Editing an antibody Fv against a WXG100 family protein

The target was a WXG100 family type VII secretion target from Paenibacillus sp. CAA11. Its site was a helical surface rich in arginine, interspersed with aspartates and small nonpolar patches. All structures and outcomes described here were computed, and none was measured.

Target sequence: MNMPSPSEIRRKADGVMSVANDMDREAGKYRSTVNGIGSWWQGEGAKAFKDGYAEIDSEIRRLLTKMRSLRDRVNNLASAVQRAEQEDEKRRLAEAASKSSSGSRRW

Starting Fv: VH: EVQLQQSGVELVRAGSSVKMSCKASGYTLTDYYMNWVKQRPGQGLEWIGYNLGGNFVTTYNEKFKGKTTLTVDKSSNTAYMQLRSLTSEDSAVYFCAREAADIAFGIFDYWGQGTTLTVSS VL: DIQMTQIPSSLSASLGDRVSISCRASQDIDNPLNWYQQKPDGTIKLLIYFASKLQSGVPSRFSGSGSGTDYSLTISNLEQEDIATYFCQQFDGLPWTFGGGTKLEIK

Predicted complex (target, then binder):
Amino acid sequence: MNMPSPSEIRRKADGVMSVANDMDREAGKYRSTVNGIGSWWQGEGAKAFKDGYAEIDSEIRRLLTKMRSLRDRVNNLASAVQRAEQEDEKRRLAEAASKSSSGSRRW
Amino acid sequence: EVQLQQSGVELVRAGSSVKMSCKASGYTLTDYYMNWVKQRPGQGLEWIGYNLGGNFVTTYNEKFKGKTTLTVDKSSNTAYMQLRSLTSEDSAVYFCAREAADIAFGIFDYWGQGTTLTVSS
Amino acid sequence: DIQMTQIPSSLSASLGDRVSISCRASQDIDNPLNWYQQKPDGTIKLLIYFASKLQSGVPSRFSGSGSGTDYSLTISNLEQEDIATYFCQQFDGLPWTFGGGTKLEIK
């Protein structure tokens, strides 16, 4: 079974952030457009639109926050795998040293 | 250097309105969401709402809808909060707080010094 | 609304001590949690964001940990300037909510 390396896992975290950045950029374009509308549009219809847009904007931003949390959790996984690989290497070196000491006498 | 300078102490009568200011320096105010936070004496912090670029991207805590209006003056780089129909429950320190420029939503990286509001009967 | 419960409400400790402050969310928030320091003069600054990330300019004796519903702020090697009230804040969902605060005193 091929275990993903820490660097492969971190590349997945980078991928999450790439998607998040694209979404943020697109949301920013819509915010600019909506802000441009507000100066000339008045009345109850405008109020309803502004309220609805504010809700949508907040949900998009919450999603982006959750994507950043996901990136962090994926990076934490990479660090955990890295620590596990380091502990496995320590065990292999200790076993090799023990076998060498048992099998290789000075005399 | 980022700084948020809030207006001074307000002593107002119950039933009236007050408008307090938060002047930003070291950055363009309309590029960041501005949040407002209430702290009653000896109590915790309560989020009021945020605004970006004037009235369009404004979200309120339901507790403060109808009580508050958040606005921005781009030319003076200043954010405002108006409270109406004041009661003694509105006596508090009010903070403005900027959201970080990151894609994070809800992290307040710079805070004003607070405006103390006292509402008299 | 997500309720944040902070324990203890006040804490007295000696210079050089290590203290921890607990913050529990009423539902799994998963990582979007900040810690703020309010000095006796009333000024507030960000210490920790995303549960464990140290804000620029904050001393490394401050650290944050936790996940899910349970979070903590640890201050090692207490200094006189650490006299303050500390607040946790979730940003998983609107409305943003804060813990009740922990007042730290140095005896």
């Amino acid at each position: 079974m091929n275990m993903p390396s820490p660097s492969e896992i971190r590349r997945k975290a980078d991928g999450v952030m790439s998607v998040a950045n694209d979404m943020d950029r697109e949301a920013g374009k819509y915010r600019s457009t909506v802000n441009g509308i507000g100066s000339w549009w008045q009345g109850e219809g405008a109020k309803a639109f502004k309220d609805g847009y504010a809700e949508i904007d907040s949900e998009i931003r919450r999603l982006l926050t959750k994507m950043r949390s996901l990136r962090d959790r994926v990076n934490n996984l990479a660090s955990a795998v890295q620590r596990a690989e380091q502990e496995d290497e320590k065990r292999r070196l200790a076993e090799a040293a023990s076998k060498s000491s048992s099998g290789s006498r000075r005399w | 250097e980022v700084q948020l300078q809030q207006s001074g102490v307000e002593l107002v009568r119950a039933g009236s309105s007050v408008k307090m200011s938060c002047k930003a320096s070291g950055y363009t105010l309309t590029d960041y969401y501005m949040n407002w936070v209430k702290q009653r004496p000896g109590q915790g912090l309560e989020w009021i709402g945020y605004n970006l670029g004037g009235n369009f991207v404004t979200t309120y805590n339901e507790k403060f809808k109808g009580k508050t209006t958040l606005t921005v003056d781009k030319s003076s780089n200043t954010a405002y909060m108006q409270l109406r129909s004041l009661t003694s429950e509105d006596s508090a320190v009010y903070f403005c707080a900027r959201e970080a420029a990151d894609i994070a939503f809800g992290i307040f990286d710079y805070w004003g010094q607070g405006t103390t509001l006292t509402v008299s009967s | 609304d997500i309720q944040m419960t902070q324990i203890p409400s006040s804490l007295s400790a000696s210079l050089g001590d290590r203290v921890s402050i607990s913050c529990r969310a009423s539902q799994d928030i998963d990582n979007p949690l900040n810690w703020y320091q309010q000095k006796p003069d009333g000024t507030i600054k960000l210490l920790i964001y995303f549960a464990s990330k140290l804000q620029s300019g904050v001393p490394s004796r401050f650290s944050g940990s936790g996940s899910g519903t349970d979070y903590s702020l640890t201050i090692s090697n207490l200094e006189q300037e650490d006299i303050a009230t500390y607040f946790c804040q979730q940003f998983d969902g609107l409305p943003w909510t804060f813990g009740g605060g922990t007042k730290l005193e140095i005896k």

Binder residues carry H: for the heavy chain or L: for the light chain, while target residues have no prefix. Numbering is sequential along each chain and follows no antibody scheme. A script made each candidate from the running best, initially the starting Fv.

The L:F50G + L:F91L candidate was predicted to keep about the starting affinity. L:F50 in CDR-L2 had rested against T65, R68 and S69, and L:F91 in CDR-L3 against T65. Their replacements only grazed the target, suggesting that neither ring was essential. The edits were not kept.

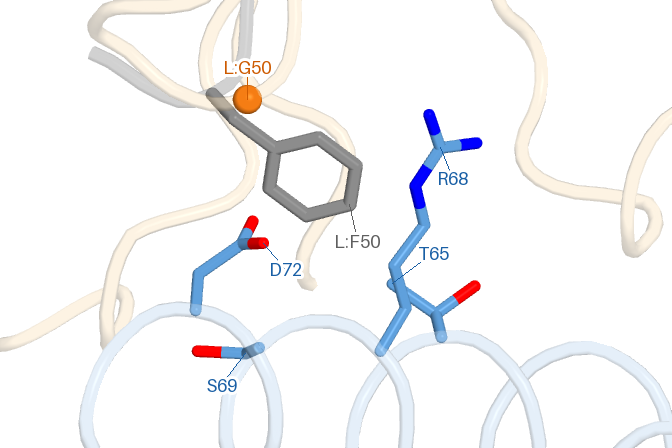
L:F50G beside T65, R68, S69 and D72, with the old side chain gray, the new residue orange and target residues blue. Dashes in these pictures mark polar contacts in a single prediction; the text follows the consensus of the predictions, so the two can differ.

For H:G53K + H:E99S + L:G93A, the computed verdict was a large loss. No reliable complex emerged. Both glycines had been marginal contacts, whereas H:E99 in CDR-H3 had formed a salt bridge with R61, making the lost charge a plausible cause.

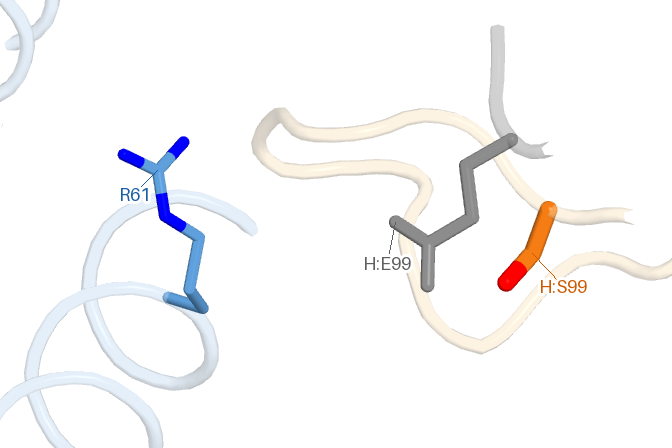
H:E99S beside target R61.

Compared with the running best, the binder carrying H:L52Y + H:F105A showed a gain in predicted affinity. In CDR-H2, tyrosine lay against R31 as leucine had, offering an aromatic face suited to arginine. In CDR-H3, alanine retained R61 but gave up R62 and T65. Either edit could have been responsible, and both were carried forward.

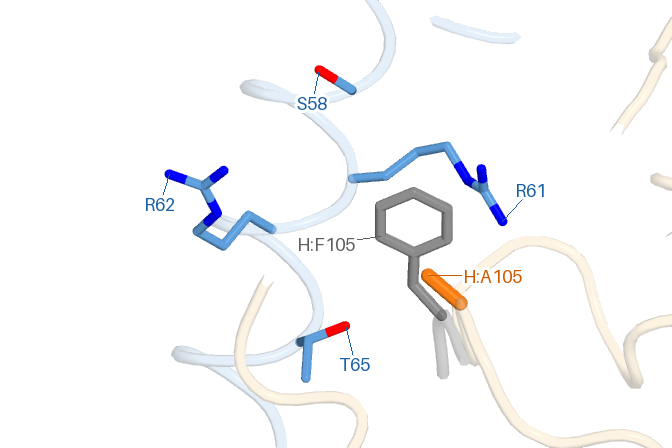
H:F105A with target S58, R61, R62 and T65.

Should the binder carry H:V57Q + L:F91E, its affinity was expected to fall. In CDR-H2, glutamine exchanged valine's packing against Y53 and A54 for contact with V34 and a hydrogen bond to the R31 backbone. Glutamate scarcely reached T65. The new polar contacts perhaps failed to repay the lost nonpolar packing.

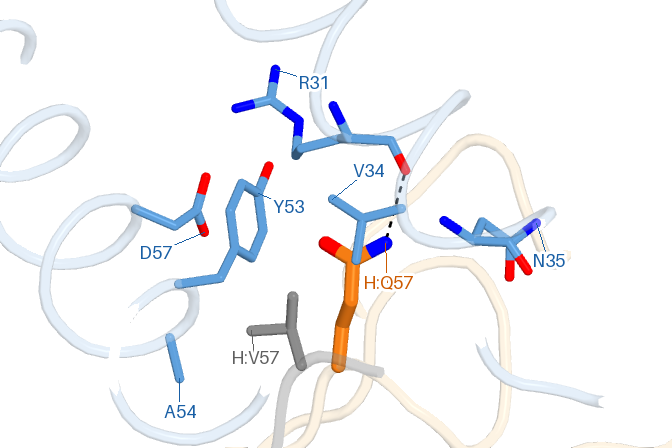
H:V57Q among target R31, V34, Y53 and A54.

Following H:I103L + L:D30E + L:F50I, predicted binding was sharply reduced. H:I103 in CDR-H3 had touched A20, D24, L64 and R68, L:D30 in CDR-L1 had paired with R73, and L:F50 had covered T65 and R68. Although charge and hydrophobic character were conserved, the binder could not be placed confidently, leaving the cause unresolved.

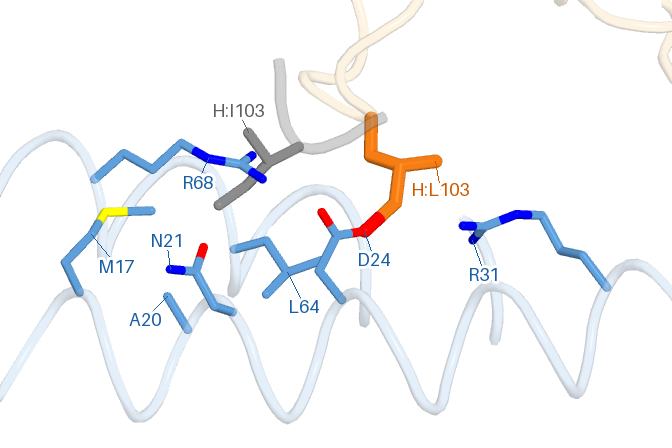
H:I103L among target A20, D24, L64 and R68.

The H:V57I + H:D102S candidate was predicted to gain affinity. Isoleucine preserved the packing against Y53 and A54 and extended it to D57. In CDR-H3, an aspartate with no steady partner became a serine hydrogen bonded to D24, plausibly a better neighbour for that acid. The pair entered the running best together.

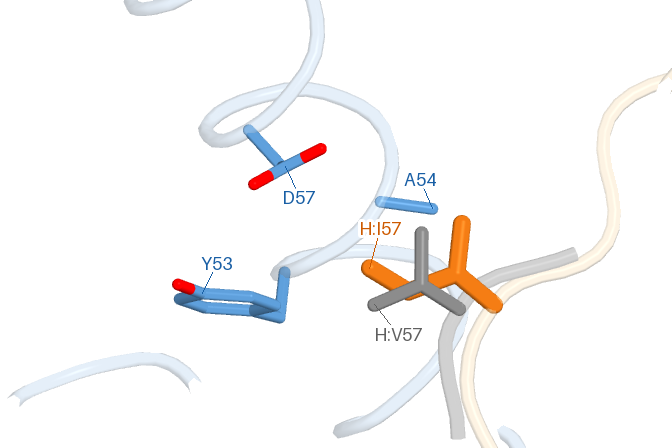
H:V57I beside target Y53, A54 and D57.

The computed verdict on H:Y52H + H:E99Q + L:D92E was a large loss. With no dependable pose, only the former contacts offered clues. Neutral glutamine could not reproduce the salt bridge to R61, while the other edits altered the ring against R31 and the CDR-L3 acid paired with R62 and K66.

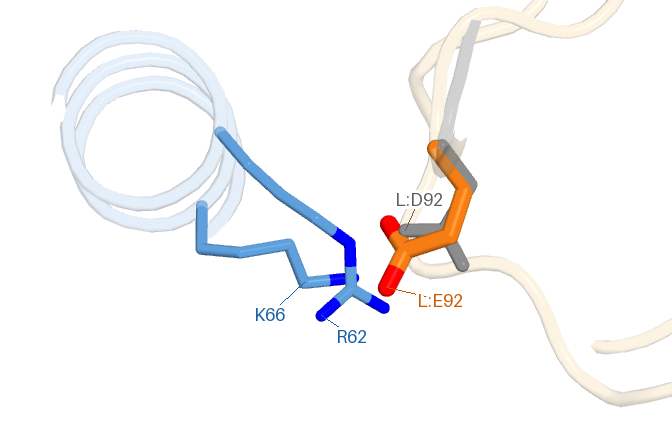
L:D92E laid onto the earlier design's pose, beside target R62 and K66.

Relative to the running best, the binder carrying H:Y50G + H:E99T + L:F50I showed a large loss of predicted affinity. Its position on the target was uncertain. The heavy-chain edits removed both the CDR-H2 tyrosine that hydrogen bonded to R61 and the acid paired with it, which may have left that arginine poorly accommodated.

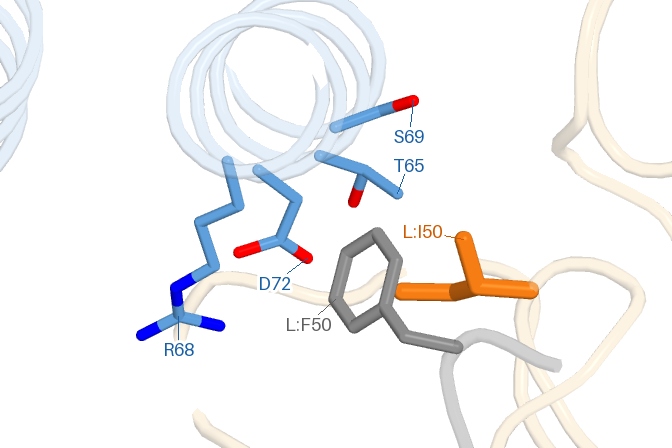
L:F50I with target T65, R68, S69 and D72.

Were the binder to carry H:A105R + L:K53Y, its affinity was expected to fall steeply. No trustworthy complex was obtained. Arginine introduced bulk and positive charge where alanine had met R61, and tyrosine removed the CDR-L2 lysine that paired with D72, albeit near the like-charged R71. Either change could have hurt.

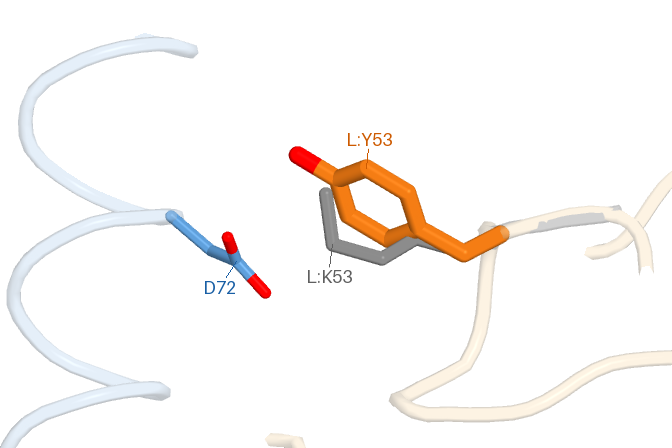
L:K53Y laid onto the earlier design's pose, beside target D72.

After H:I103F + H:A105L + L:D92E, modelled binding was greatly reduced. All three replacements kept their predecessors' partners, although H:S102 lost its hydrogen bond to D24. Larger side chains may have strained CDR-H3, but the contacts did not explain so large a decline.

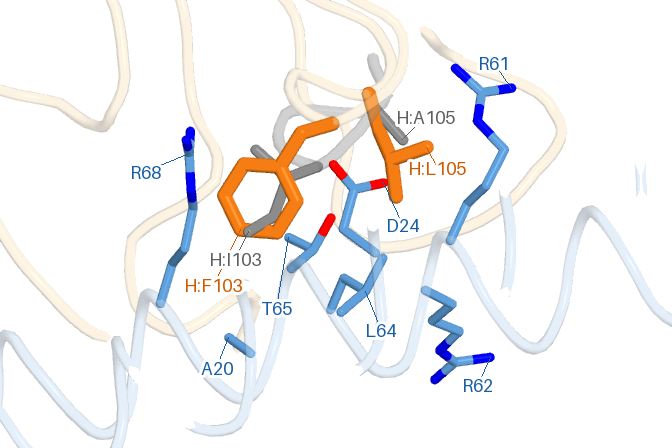
H:I103F and H:A105L among target D24, R61, L64 and R68.

The H:Y33S + H:E99S + L:D92R candidate was predicted to lose much of its affinity, and it yielded no convincing pose. H:Y33 in CDR-H1 had hydrogen bonded to D57 and leaned on R61. Removing that ring and the H:E99 charge, while reversing the charge facing R62 and K66, probably suited this basic surface badly.

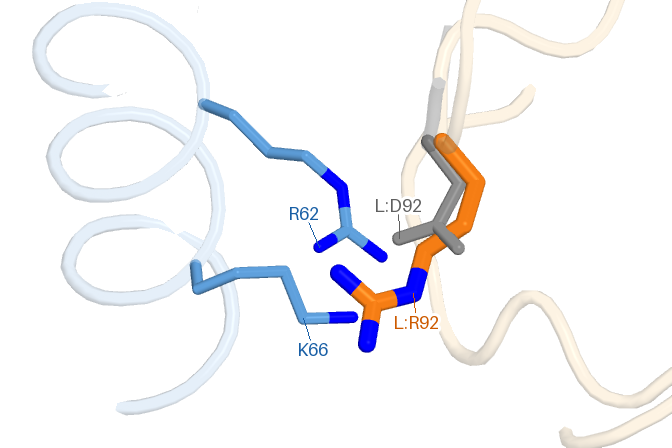
L:D92R laid onto the earlier design's pose, beside target R62 and K66.

For H:N55D + L:I29E, the computed verdict was neutral, and the running best stood. The CDR-H2 aspartate preserved a backbone hydrogen bond to K50, while the CDR-L1 glutamate, like isoleucine, only brushed K66. Neither added acid formed a salt bridge. H:I103 lost contact with L64 and R68 without evident net cost.

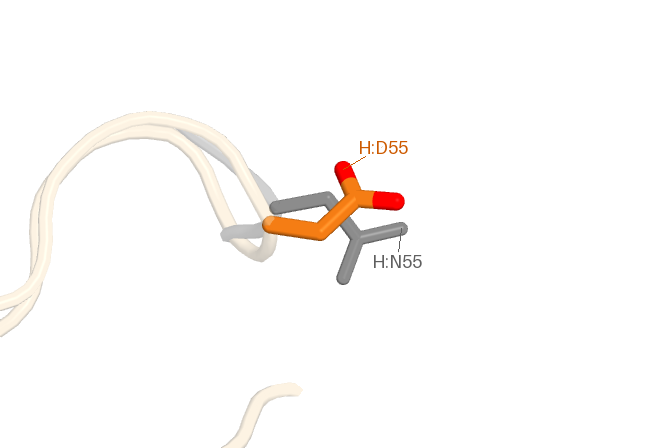
H:N55D, with no target residue near enough to be drawn.

Against the running best, the binder carrying H:F56M + H:G106A showed a loss of predicted affinity. In CDR-H2, methionine kept V34 and N35 but traded R31 and Y53 for F49 and K50. The CDR-H3 alanine, like glycine, hardly met R61. Losses elsewhere, including the bond from H:S102 to D24, suggested a less favorable fit overall.

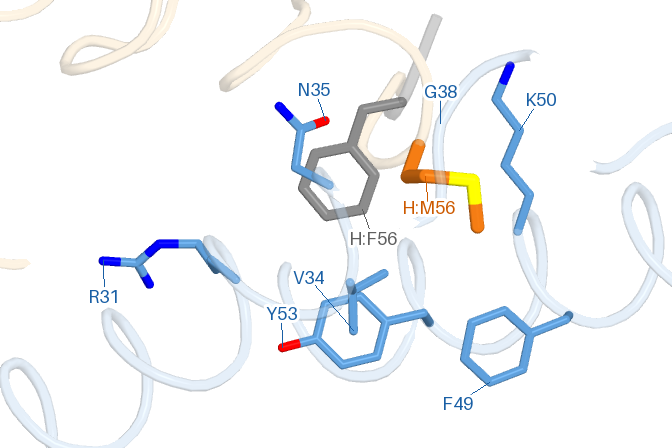
H:F56M among target R31, V34, N35, F49, K50 and Y53.

Should the binder carry H:Y52L + L:F91Y, its affinity was expected to drop. The restored leucine barely reached R31, whereas L:Y91 still met T65. H:I103 also lost its packing against D24, L64 and R68. This was consistent with a benefit from H:Y52, without isolating it.

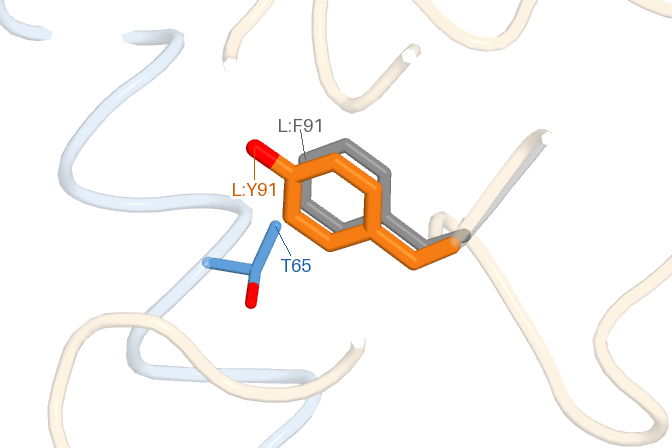
L:F91Y beside target T65.

Following H:Y50F + H:I103L + L:F50I, predicted binding was severely reduced, and the modelled complex was unreliable. Phenylalanine lacked the hydroxyl for a hydrogen bond to R61. L:F50I had also recurred in large losses. Since glycine had been tolerated there, any harm more likely came from isoleucine's branched shape than from the missing ring.

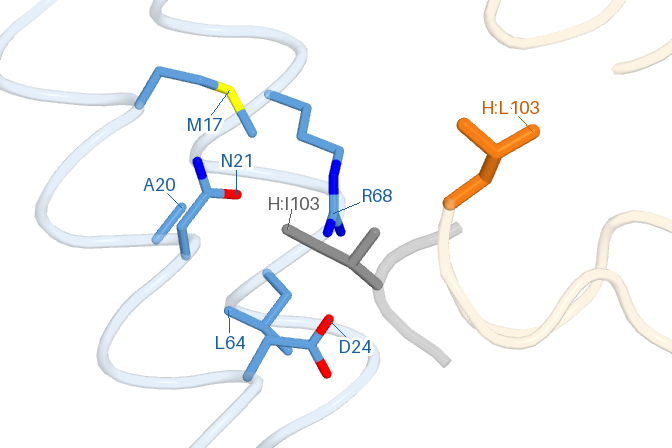
H:I103L with target M17, A20, N21, D24, L64 and R68.

The H:Y33W + H:Y50L + H:I57M candidate was predicted to lose affinity heavily. Replacing the tyrosines removed their hydrogen bonds to D57 and R61, and methionine moved from A54 and D57 toward R31 and V34. H:S102 also released D24. Nonpolar packing apparently could not substitute for these polar contacts.

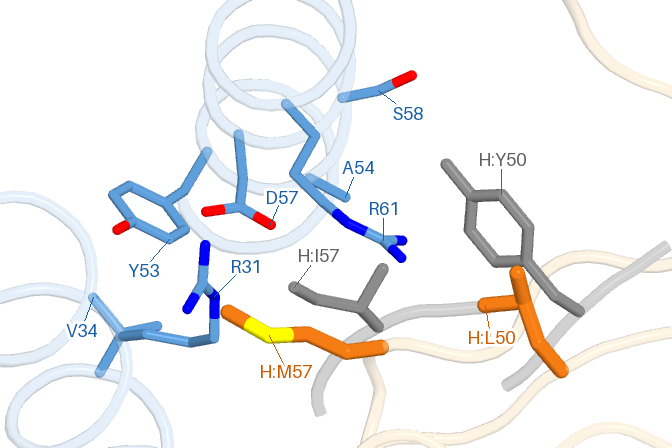
H:I57M and H:Y50L among target R31, V34, Y53, D57 and R61.

The computed verdict on H:F56V + H:I103L + L:G93K was a gain. Valine retained R31, V34 and N35 while giving up Y53. Leucine kept isoleucine's partners and added a backbone hydrogen bond to R68. In CDR-L3, lysine lay against R62 despite their like charges, and framework H:K74 gained a hydrogen bond to N35. All three edits were carried forward. None could be credited alone, but H:I103L now seemed an unlikely sole cause of the earlier losses.

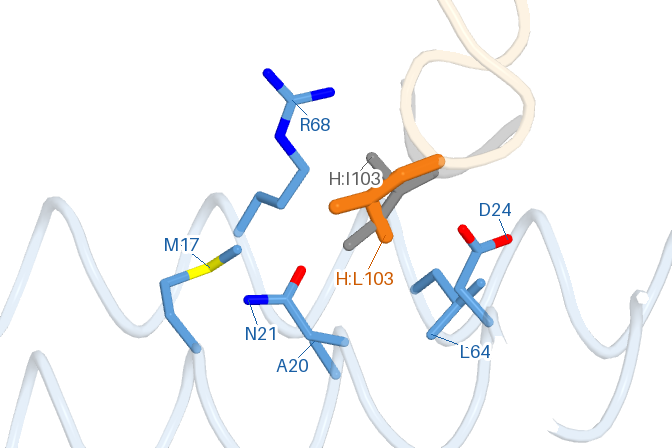
H:I103L beside target D24, L64 and R68.

Compared with this running best, the binder carrying H:Y33W + L:F91N showed a loss of predicted affinity. Tryptophan lay against R31 and R61 but lacked tyrosine's hydrogen bonds to R31 and D57, and asparagine scarcely touched T65. Because weaker T65 contact had been tolerated with L:F91L, the missing hydrogen bonds seemed the likelier explanation.

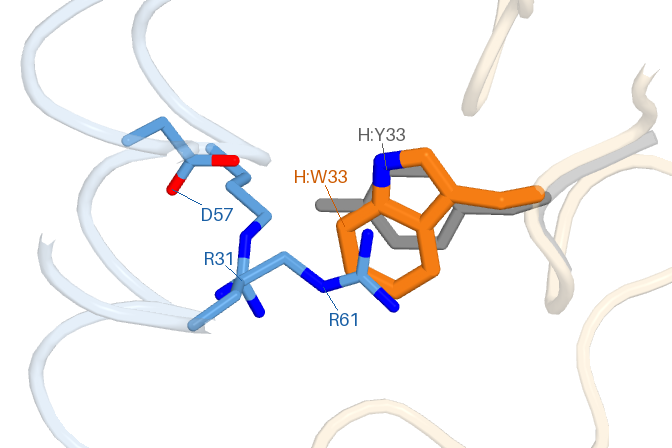
H:Y33W beside target R31, D57 and R61.

The best design overall carried H:L52Y + H:F56V + H:V57I + H:D102S + H:I103L + H:F105A + L:G93K. It was predicted to bind far better than the starting Fv, with a confidently modelled interface.

Final Fv: VH: EVQLQQSGVELVRAGSSVKMSCKASGYTLTDYYMNWVKQRPGQGLEWIGYNYGGNVITTYNEKFKGKTTLTVDKSSNTAYMQLRSLTSEDSAVYFCAREAASLAAGIFDYWGQGTTLTVSS VL: DIQMTQIPSSLSASLGDRVSISCRASQDIDNPLNWYQQKPDGTIKLLIYFASKLQSGVPSRFSGSGSGTDYSLTISNLEQEDIATYFCQQFDKLPWTFGGGTKLEIK

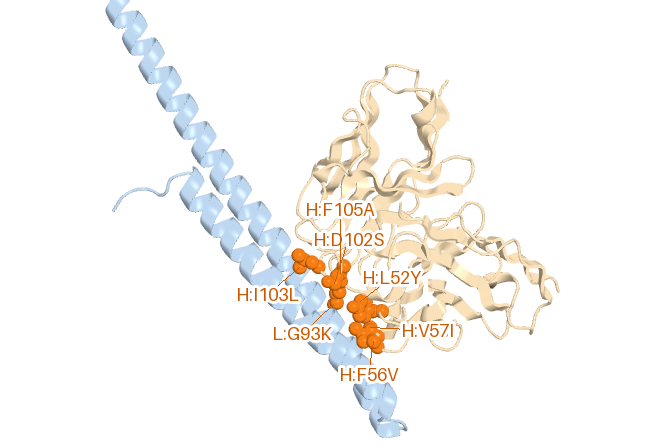
The final complex, with the target pale blue, the binder pale orange and side chains differing from the start shown as orange spheres.

The predictions favored a binder organized around target R61, with an acid at H:E99 and hydrogen-bonding tyrosines at H:Y33 and H:Y50. Every candidate that altered one of these fared worse, although always alongside other edits. Around this core they favored aromatic H:Y52 against R31, compact branched H:V56 and H:I57 against V34 and the Y53 and A54 patch respectively, a neutral hydroxyl at H:S102 for D24, aliphatic H:L103 against L64 and R68, and a small H:A105. On the light chain, the favored design paired L:D92 with R62 and K66, L:D30 with R73 and L:K53 with D72, while L:K93 added packing against R62.

The rings over T65 appeared less essential, although candidates with L:F50I, or with a polar replacement for L:F91, all lost predicted affinity. The predictions also disfavored combinations that enlarged the CDR-H3 side chains, put long flexible residues at H:56 or H:57, or lengthened L:D92 or reversed its charge.